# Reading a Basic, Serine-Rich Surface: An Antibody Fv Against a PIN Domain Protein

The site in these notes poses a mixed chemical problem. Part of it is positively charged, with arginine and lysine side chains that call for acidic partners. Part is a run of small polar residues and exposed backbone, which offers hydrogen bonds but little to grip. Between them lie a few greasy side chains that reward a close fit. A binder has to satisfy all three at once.

The target is a PIN domain-containing protein from Candidatus Roizmanbacteria; the chain used may be only one domain of it. PIN domains are best known as nucleases that cut RNA.

Target sequence: MVILVDTNILIDYFRQKDKRLTVFNKTFNGNSNRSAAICLTTVSELWSGNSMEDKNNRALTEQFLSSIRIVKNNIETAKITGELMREKKDGISFQDAEIAACALYHKLPLLTLNQKDFRKIKGIKLLPI

The binder is an antibody Fv, a VH paired with a VL. Residues are numbered sequentially along each chain, not by an antibody scheme.

Starting design: VH: QVQLQESGAELVRPGASVKLSCKASGYKFTGLDINWVKQRPGQGLEWIGNIDPGSGSTNYNQKFKDKATLTVDKSSNTAYIQLSSPTSEDSAVYYCTRSNDIHSYWGQGTTLTVSA VL: DIQLTQSPALMSASPGEKVTMTCSASSSLDDVYWYQQKPRSSPKPWIYLTSNLASGVPARFSGSGSGTSYSLTISSMEAEDAATYYCQQLDDTPYTFGGGTKLELK

Predicted complex (target, then binder):
């Protein structure tokens, strides 16, 4: 089962000293039937962090990205993003709408720390944490 | 680091089934598809098919659907290609590859020679 | 099946010359991927997502294109650039390759 991972799941994974306690590790470690995926929005969000000014942090993040499934944003996900932003006046950020659009378009369950906000999106499938 | 270590060169007679292996290391084996690519001497690259190591689900190039069988062994992090009823047309280098659209890794290739 | 046609099949260039080779698709693609292959070696990832250089690829290489027309350009030929270059699409299975462009040093 391919599971789309929200950026905050990965930020939690990178920041915690004991990786075994992270939602990412609990979801995927030891489970051969699950694989993680990200969309390109998550790559952009990771690179926007101040920690990427450090050469070693860039190298570690690049190493992580080399071994995770990537699903693409395209013209159809862009249209879905726009529809979500039109419907959610004060709800989700543009980045969250892009991630939700990827989850909807690629028909993938979404793993996120922000369960409440994403649950409001019609048709989204959330993986319980 | 990510490595795809392929099995050694094979010399087989026509009709003798052969199984080539690709051992993956340096990443979660069930996280990404393994692809197989054929290259005959002096020729281009042909995509044979891929396999999702988690589910065992496969996609085949129709050209190879009756020739190649792709399998995995999750316990040894190894992908396999089995070639049925080999002929001289199956003499080639066989590559295993793994890609996520940004990063791509290739095995060193396995030379198969089918001789009369 | 999506067919990729590379042109030219064979070309040569002197050191310092600009080199351009093309990859044409039978239907519109999101992106193409380029590989460099030297004799007795596996293909090396060269350009991903149409225009992004793989790690270690010299800055004299560039990729461009959209829809059905894509290209790889070397701004100034160097001896080590002599190789065969393949394009690949990852839009739909089978994930087909182009027939290759062999670039020789003149």
């Amino acid at each position: 089962m391919v599971i789309l991972v929200d950026t905050n799941i990965l930020i939690d994974y990178f920041r915690q000293k004991d990786k075994r306690l992270t939602v990412f590790n609990k979801t995927f470690n030891g489970n051969s039937n699950r694989s993680a995926a990200i969309c390109l929005t998550t790559v952009s969000e990771l690179w926007s962090g101040n920690s990427m000014e450090d050469k070693n942090n860039r190298a570690l993040t690049e190493q992580f990205l080399s071994s995770i499934r990537i699903v693409k944003n395209n013209i159809e996900t862009a249209k879905i993003t726009g529809e979500l932003m039109r419907e959610k006046k004060d709800g989700i950020s543009f980045q969250d709408a892009e991630i939700a659009a990827c989850a909807l378009y690629h028909k993938l369950p979404l793993l996120t720390l922000n369960q409440k906000d994403f649950r409001k999106i019609k048709g989204i499938k959330l993986l319980p944490i | 680091q990510v490595q795809l270590q392929e099995s050694g060169a094979e010399l087989v007679r026509p009709g003798a089934s052969v199984k080539l292996s690709c051992k993956a290391s340096g990443y979660k084996f069930t996280g990404l598809d393994i692809n197989w690519v054929k290259q005959r001497p002096g020729q281009g690259l042909e995509w044979i098919g891929n396999i999702d190591p988690g589910s065992g689900s496969t996609n085949y190039n129709q050209k190879f659907k009756d020739k190649a069988t792709l399998t995995v062994d999750k316990s040894s992090n190894t992908a396999y290609i089995q070639l049925s009823s080999p002929t001289s047309e199956d003499s080639a280098v066989y590559y295993c590859t793994r890609s996520n659209d940004i990063h791509s890794y290739w095995g060193q290739g396995t030379t198969l020679t089918v001789s009369a | 099946d999506i067919q990729l046609t590379q042109s030219p099949a064979l070309m040569s260039a002197s050191p310092g010359e600009k080199v351009t080779m093309t990859c044409s698709a039978s239907s519109s693609l999101d992106d193409v991927y380029w590989y460099q292959q030297k004799p007795r070696s596996s293909p090396k990832p060269w350009i991903y997502l149409t225009s992004n250089l793989a790690s270690g690829v010299p800055a004299r290489f560039s990729g461009s294109g959209s829809g059905t027309s894509y290209s790889l350009t070397i701004s100034s030929m160097e001896a080590e650039d002599a190789a065969t270059y393949y394009c690949q699409q990852l839009d739909d299975t089978p994930y087909t390759f182009g027939g290759g462009t062999k670039l020789e040093l003149k």

Every structure here is a model's prediction, and every effect on binding is a computed judgment of the modelled interface, not a measurement.

## The starting interface

In the starting model, VH does most of the work. In CDR-H1, Tyr27 and Leu32 pack against the target's Ser67, Leu32 also reaches the target's Arg69, and Asp33 forms a salt bridge with that arginine. In CDR-H3, Arg98 and Asn100 hydrogen-bond to target backbone around Leu65 to Ile68, while Ile102 packs on the target's Ile70. VL contributes acids: Asp30 and Asp31 in CDR-L1 both pair with the target's Lys72.

## CDR-H1, the end of CDR-H3, and CDR-L2

Step 1 combined two VH mutations, G31S/D101T. Gly31 in CDR-H1 came only lightly near the target's Ser35 and Arg69. Asp101 in CDR-H3 made slight contact with the target's Ile70 and Lys72. The double mutant ranked better than the starting design and became the incumbent. Ser31 still touched its surroundings only lightly, but Thr101 now hydrogen-bonded to the backbone of Ile70 and packed on both Ile70 and Lys72. Threonine offers a hydroxyl and a methyl group, which probably suits this mixed spot, though the pair was not separated.

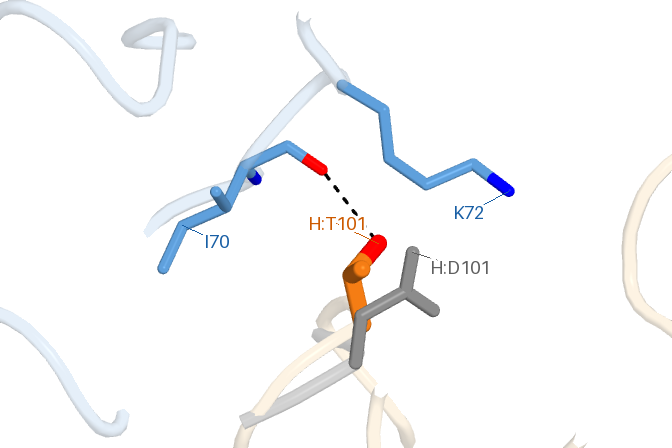
Close-up of VH D101T, with the old side chain in gray, the new one in orange and the target's Ile70 and Lys72 in blue. Dashes in these pictures mark polar contacts in a single prediction; the text goes by what most predictions agree on, which may be fewer bonds.

Step 2 paired VH D52L with VL L49M. Asp52 in CDR-H2 held a salt bridge with the target's Arg69, while VL Leu49 in CDR-L2 only grazed Lys72. The combination was predicted to be neutral, so the incumbent stayed. Leu52 kept just a faint contact with Arg69 and the target's Val2, and Met49 lay lightly against Leu40 and Lys72. Some VH contacts elsewhere also disappeared. The unchanged ranking is hard to explain from these losses; perhaps Asp33, which also pairs with Arg69, cushioned them.

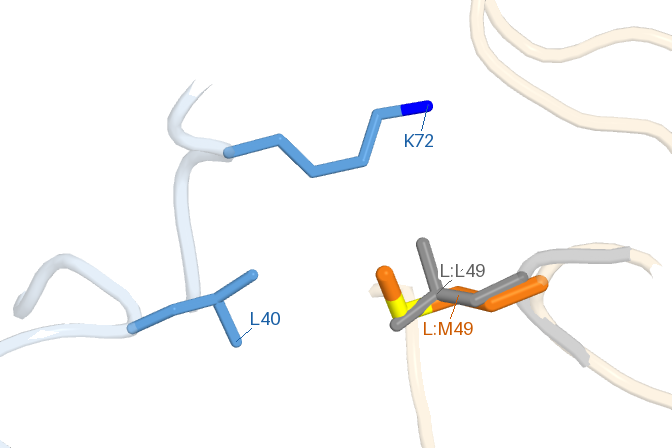
Close-up of VL L49M with the target's Leu40 and Lys72.

Step 3 brought together VH L32H/I102F and VL D91E. Before the change, Leu32 packed on the target's Ser67 and Arg69, Ile102 packed on Ile70, and VL Asp91 in CDR-L3 formed a salt bridge with Lys72. Predicted affinity decreased sharply, and the incumbent was kept. The model could not place the new complex reliably, so no replacement contacts can be described. Nor can the blame be divided among the three mutations.

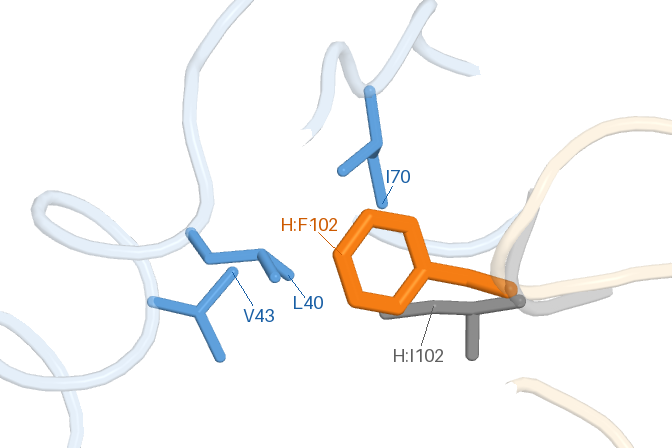
Close-up of VH I102F, laid onto the earlier design's pose, with the target's Leu40, Val43 and Ile70.

Step 4 returned to CDR-H1 with VH T30S/L32Q, joined by VL Y33Q. Thr30 lightly touched the target's Ser32 and Ser35, Leu32 packed on Ser67 and Arg69, and VL Tyr33 brushed Lys72. This triple mutant was predicted to destabilize the complex severely, and the incumbent remained in place. Again the modelled placement was too uncertain to read contacts from. One plausible factor is the loss of a greasy side chain at position 32, since glutamine, like the histidine of step 3, is more polar than leucine.

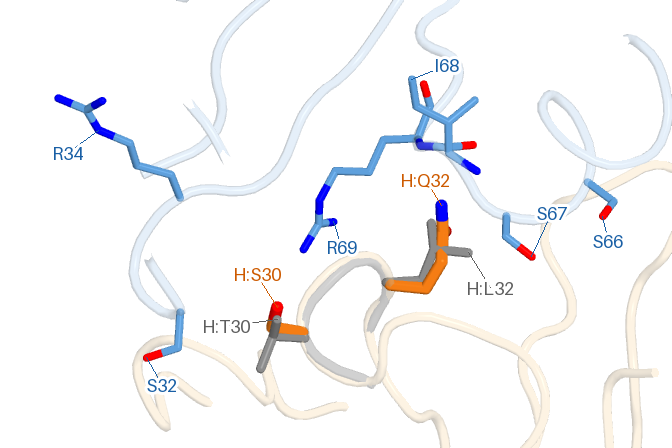
Close-up of VH T30S/L32Q, laid onto the earlier design's pose, with the target's Ser32, Arg34, Ser66, Ser67, Ile68 and Arg69.

Step 5 tested VH Y27R by itself. Tyr27, near the start of CDR-H1, packed on the target's Ser67. The mutation ranked far worse than the incumbent, which therefore stood. No trustworthy position for Arg27 emerged. Because this was a single change, the predicted harm belongs to it: an aromatic ring was lost and a positive charge added to a loop that works close to the target's own Arg69, which may be the problem.

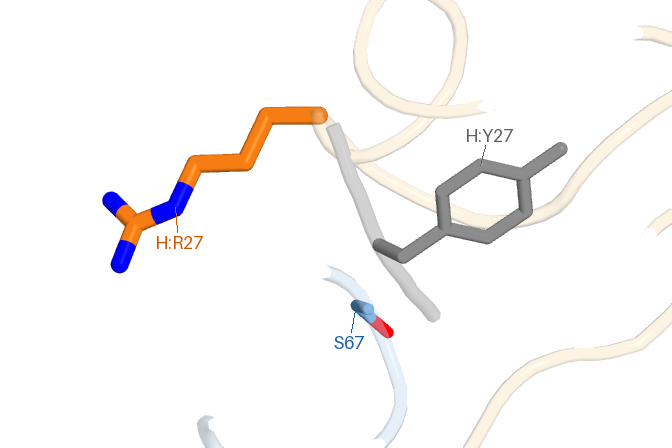
Close-up of VH Y27R, laid onto the earlier design's pose, with the target's Ser67.

## CDR-H2, the base of CDR-H3, and CDR-L3

Step 6 was the single mutation VH P53A. Pro53 sits in CDR-H2 and had no lasting contact with the target. The change was predicted to be beneficial, and the alanine version became the incumbent. Ala53 made no lasting contact either. Elsewhere, framework residue Lys74 gained a hydrogen bond to the target's Asn33. Any benefit must therefore be indirect, and the contacts do not show how it arises.

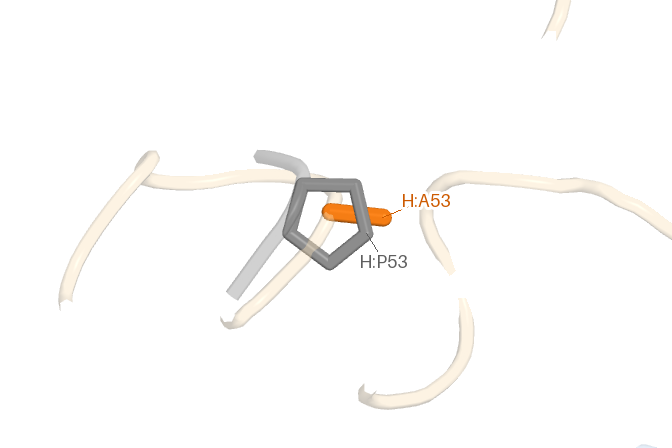
Close-up of VH P53A, where no target residue is close enough to be drawn.

Step 7 changed VH Arg98, at the base of CDR-H3, to leucine: R98L. The arginine side chain hydrogen-bonded to the backbone of the target's Ser66 and to Ser67. This single mutation is expected to hurt binding badly, and the incumbent was retained. The model gave no dependable placement for Leu98. Leucine has no polar group with which to replace those hydrogen bonds, and that likely matters on a serine-rich patch.

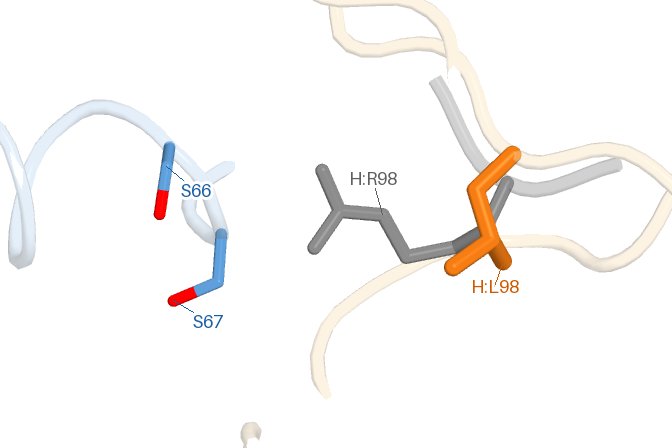
Close-up of VH R98L with the target's Ser66 and Ser67.

Step 8 moved to VL with L90S. Leu90, in CDR-L3, lay lightly against the target's Lys72. The mutation is expected to help, and the serine version took over as incumbent. Ser90 touched Lys72 just as lightly, while VH Tyr27 lost its packing on Ser67. A small polar side chain may simply be more at ease than a greasy one beside a charged lysine, but the contacts themselves show no clear gain.

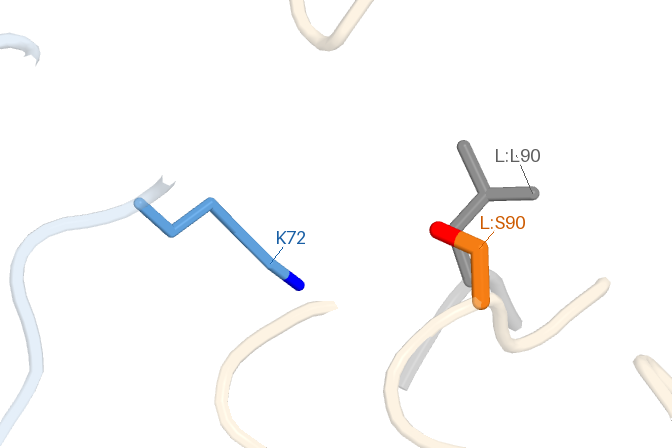
Close-up of VL L90S with the target's Lys72.

Step 9 joined VH S55D/H103T with VL D92N. Ser55 in CDR-H2 had faint contact with the target's Met1, Ser32 and Asn33. His103 in CDR-H3 packed on Ser66, and VL Asp92 had no steady partner. The triple mutant was predicted to stabilize the complex relative to the incumbent, whose place it took. Asp55 now hydrogen-bonded to the backbone of Met1 and packed on Asn33, while Thr103 hydrogen-bonded to the backbone of Ser66 and still packed there. Asn92 remained without a steady contact. Arg98 and Ile102 also gained contacts, to Ser67 and Leu65, although Ser31 and Asn100 each lost one. New polar partners at 55 and 103 probably helped, but their shares are unknown.

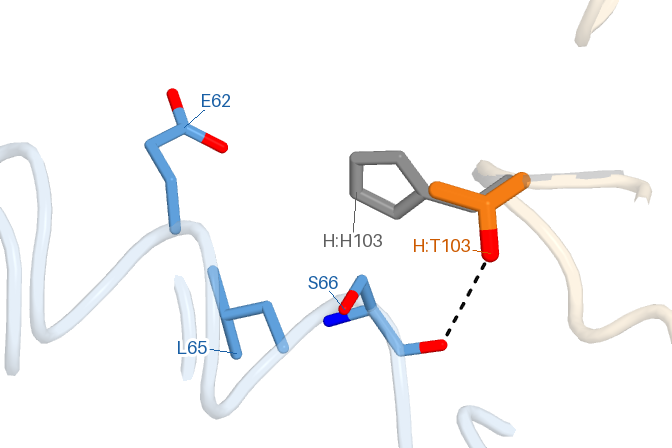
Close-up of VH H103T with the target's Glu62, Leu65 and Ser66.

Step 10 tried VH S57K/S99D, one mutation in CDR-H2 and one in CDR-H3. Neither serine had a steady contact with the target. The pair ranked about level with the incumbent and was not carried forward. Neither Lys57 nor Asp99 found a lasting partner, which fits the flat result.

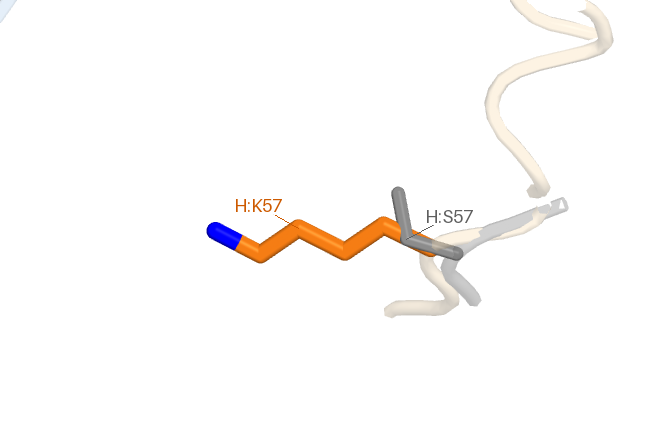
Close-up of VH S57K, where no target residue is close enough to be drawn.

Step 11 combined VH S99D with VL T93L. Both old residues, Ser99 in CDR-H3 and Thr93 in CDR-L3, lacked steady target contacts. Predicted affinity was essentially unchanged, and the incumbent held. The new side chains were equally idle. The backbone of VH Ser31 did regain a hydrogen bond to the target's Arg69, but this did not shift the ranking.

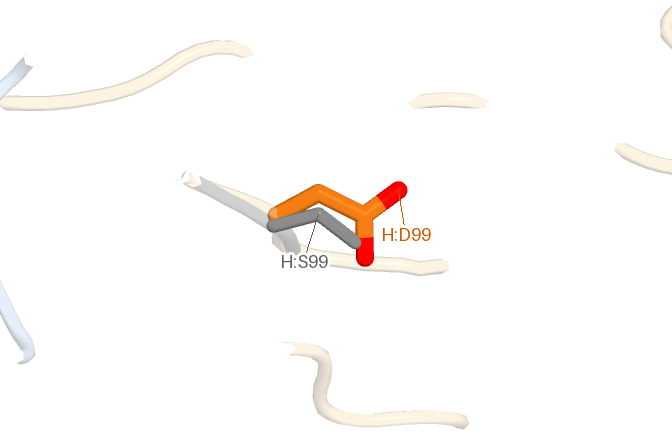
Close-up of VH S99D, where no target residue is close enough to be drawn.

## CDR-H3 revisited, with its VL neighbors

Step 12 made VH T101P together with VL Y95Q. Thr101 hydrogen-bonded to the backbone of the target's Ile70 and packed on Ile70 and Lys72; VL Tyr95 had no steady contact. The combination was predicted to be strongly deleterious, leaving the incumbent unchanged. Pro101 kept the packing but not the hydrogen bond, and Gln95 gained nothing. Proline lacks threonine's hydroxyl, a likely part of the loss, though the VL mutation may have contributed.

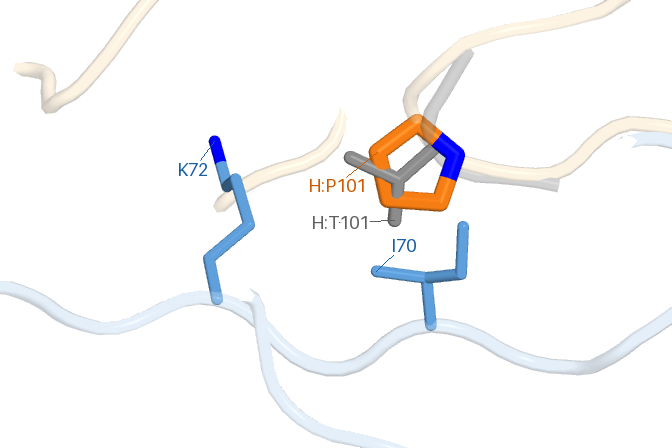
Close-up of VH T101P with the target's Ile70 and Lys72.

Step 13 grouped VH Y27H/R98Y with VL D31E. Tyr27 now only skimmed Ser67, Arg98 hydrogen-bonded to Ser67 and to the backbone of Ser66, and VL Asp31 formed a salt bridge with Lys72. The triple mutant ranked far worse, so the incumbent was kept. Its modelled pose was too unsure to yield contacts. Losing Arg98 is a reasonable suspect, given the damage predicted for R98L alone, but this step cannot isolate it.

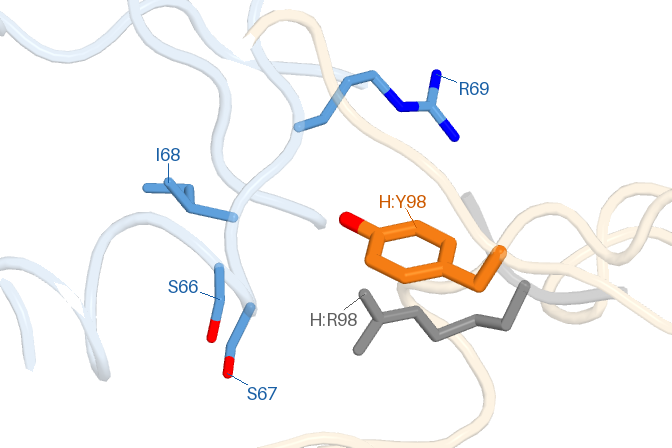
Close-up of VH R98Y with the target's Ser66, Ser67, Ile68 and Arg69.

Step 14 examined VL T93L alone. Thr93 had no steady contact to lose. The mutation was predicted to be neutral, and the incumbent stayed. Leu93 made no lasting contact, consistent with a position that faces no part of the target closely.

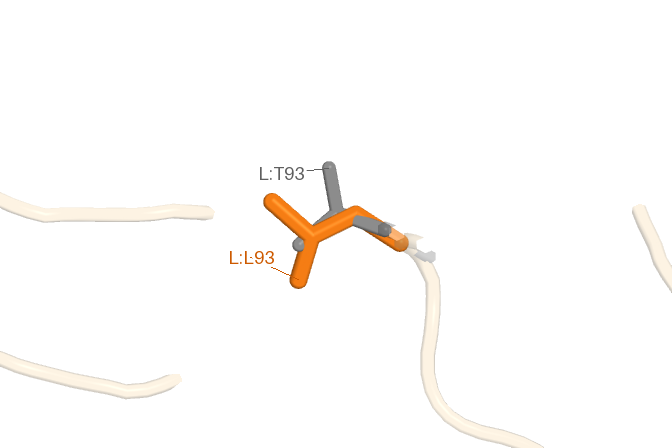
Close-up of VL T93L, where no target residue is close enough to be drawn.

Step 15 did the same for VH S57K, again starting from a serine without a steady partner. It ranked on a par with the incumbent, which was not replaced. Lys57 also stayed out of lasting contact, so its added charge had no visible role.

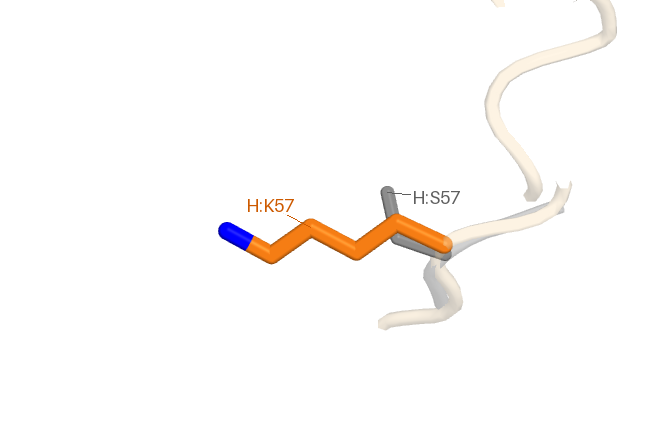
Close-up of VH S57K, where no target residue is close enough to be drawn.

Step 16 isolated VH I102F. Ile102 packed on the target's Leu65 and Ile70. The mutation is expected to hurt, and the incumbent kept its isoleucine. Yet Phe102 packed on Leu65 and Ile70 and reached Leu40 and Val43 as well. The contact list therefore does not explain the result; the bulkier ring may fit less comfortably.

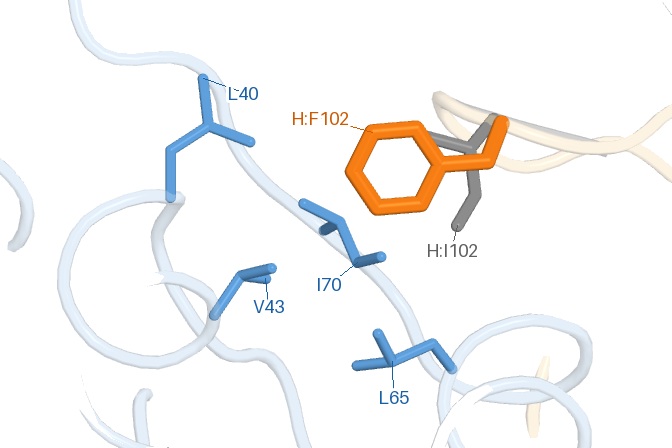
Close-up of VH I102F with the target's Leu40, Val43, Leu65 and Ile70.

Step 17 combined VH I102V/T103S with VL D30R. Ile102 packed on Leu65 and Ile70, Thr103 packed on Ser66 and hydrogen-bonded to its backbone, and VL Asp30 both packed on and hydrogen-bonded to the target's Asn74. Predicted affinity decreased greatly, and the incumbent remained. Val102 and Ser103 preserved their predecessors' contacts, whereas Arg30 only lightly touched Lys72 and Asn73. Contacts from Asp55 to Met1 and from Arg98 to Ser67 were lost too. Placing a positive charge near Lys72 is a likely contributor, but not a proven one.

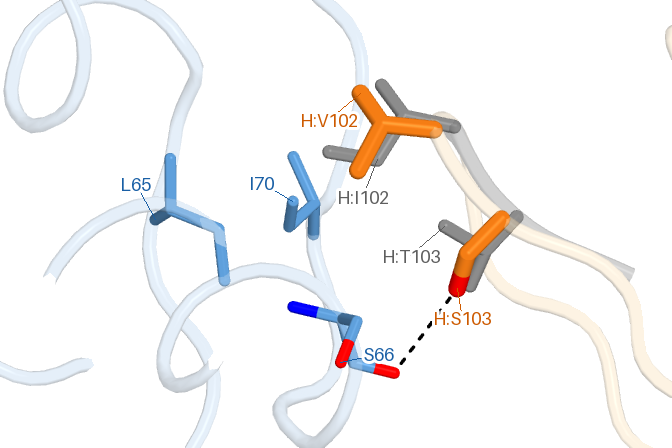
Close-up of VH I102V/T103S with the target's Leu65, Ser66 and Ile70.

## The final interface

The best design was the one adopted at step 9. It carries VH G31S/P53A/S55D/D101T/H103T and VL L90S/D92N, and it ranked far better than the starting design, with a confidently modelled interface.

Final design: VH: QVQLQESGAELVRPGASVKLSCKASGYKFTSLDINWVKQRPGQGLEWIGNIDAGDGSTNYNQKFKDKATLTVDKSSNTAYIQLSSPTSEDSAVYYCTRSNTITSYWGQGTTLTVSA VL: DIQLTQSPALMSASPGEKVTMTCSASSSLDDVYWYQQKPRSSPKPWIYLTSNLASGVPARFSGSGSGTSYSLTISSMEAEDAATYYCQQSDNTPYTFGGGTKLELK

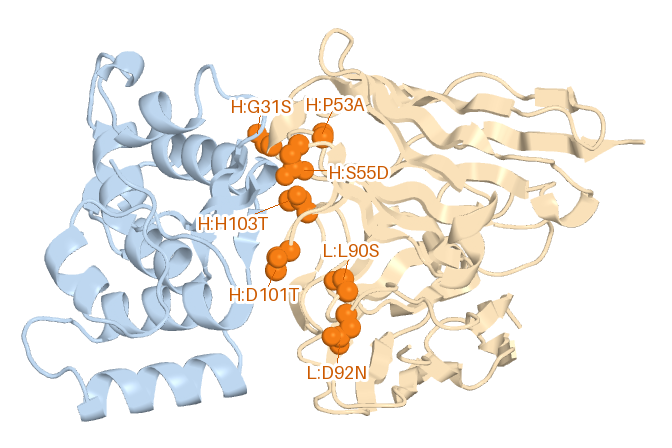
The whole final complex, with the target in pale blue, the binder in pale orange and the side chains that differ from the start as orange spheres.

## What this target wants from a binder

The predictions favor a CDR-H3 that combines hydrogen bonding with a snug greasy contact. Position 98 wants arginine: leucine alone was predicted to be very harmful, and tyrosine appeared in a failed combination. At 101 and 103, threonine looks well suited, pairing a hydroxyl with a small greasy surface, though it was always tested alongside other mutations. At 102, isoleucine is favored over phenylalanine; valine remains unresolved.

In CDR-H1, keep Tyr27, since arginine there was predicted to be very damaging. A greasy Leu32 also seems wise, although its polar replacements were never tested alone. In CDR-H2, Asp55 is promising but came as part of a group, and Ala53 is favored over proline without a contact to explain it.

Acids suit the basic residues. In the final model, VH Asp33 and Asp52 pair with the target's Arg69, and VL Asp31 and Asp91 pair with Lys72. Their individual worth is less certain: replacing Asp52 was neutral in combination, and the glutamate swaps at 31 and 91 were never isolated. At VL 90, serine is favored over leucine.

Avoid adding positive charge beside Arg69 or Lys72, trading away the polar side chain at VH 98, or assuming that more packing means better binding. Expect little from positions without target contact, such as VH 57 and VL 93, but do not rule them all out: VH 53 had no contact either, and its mutation was predicted to help.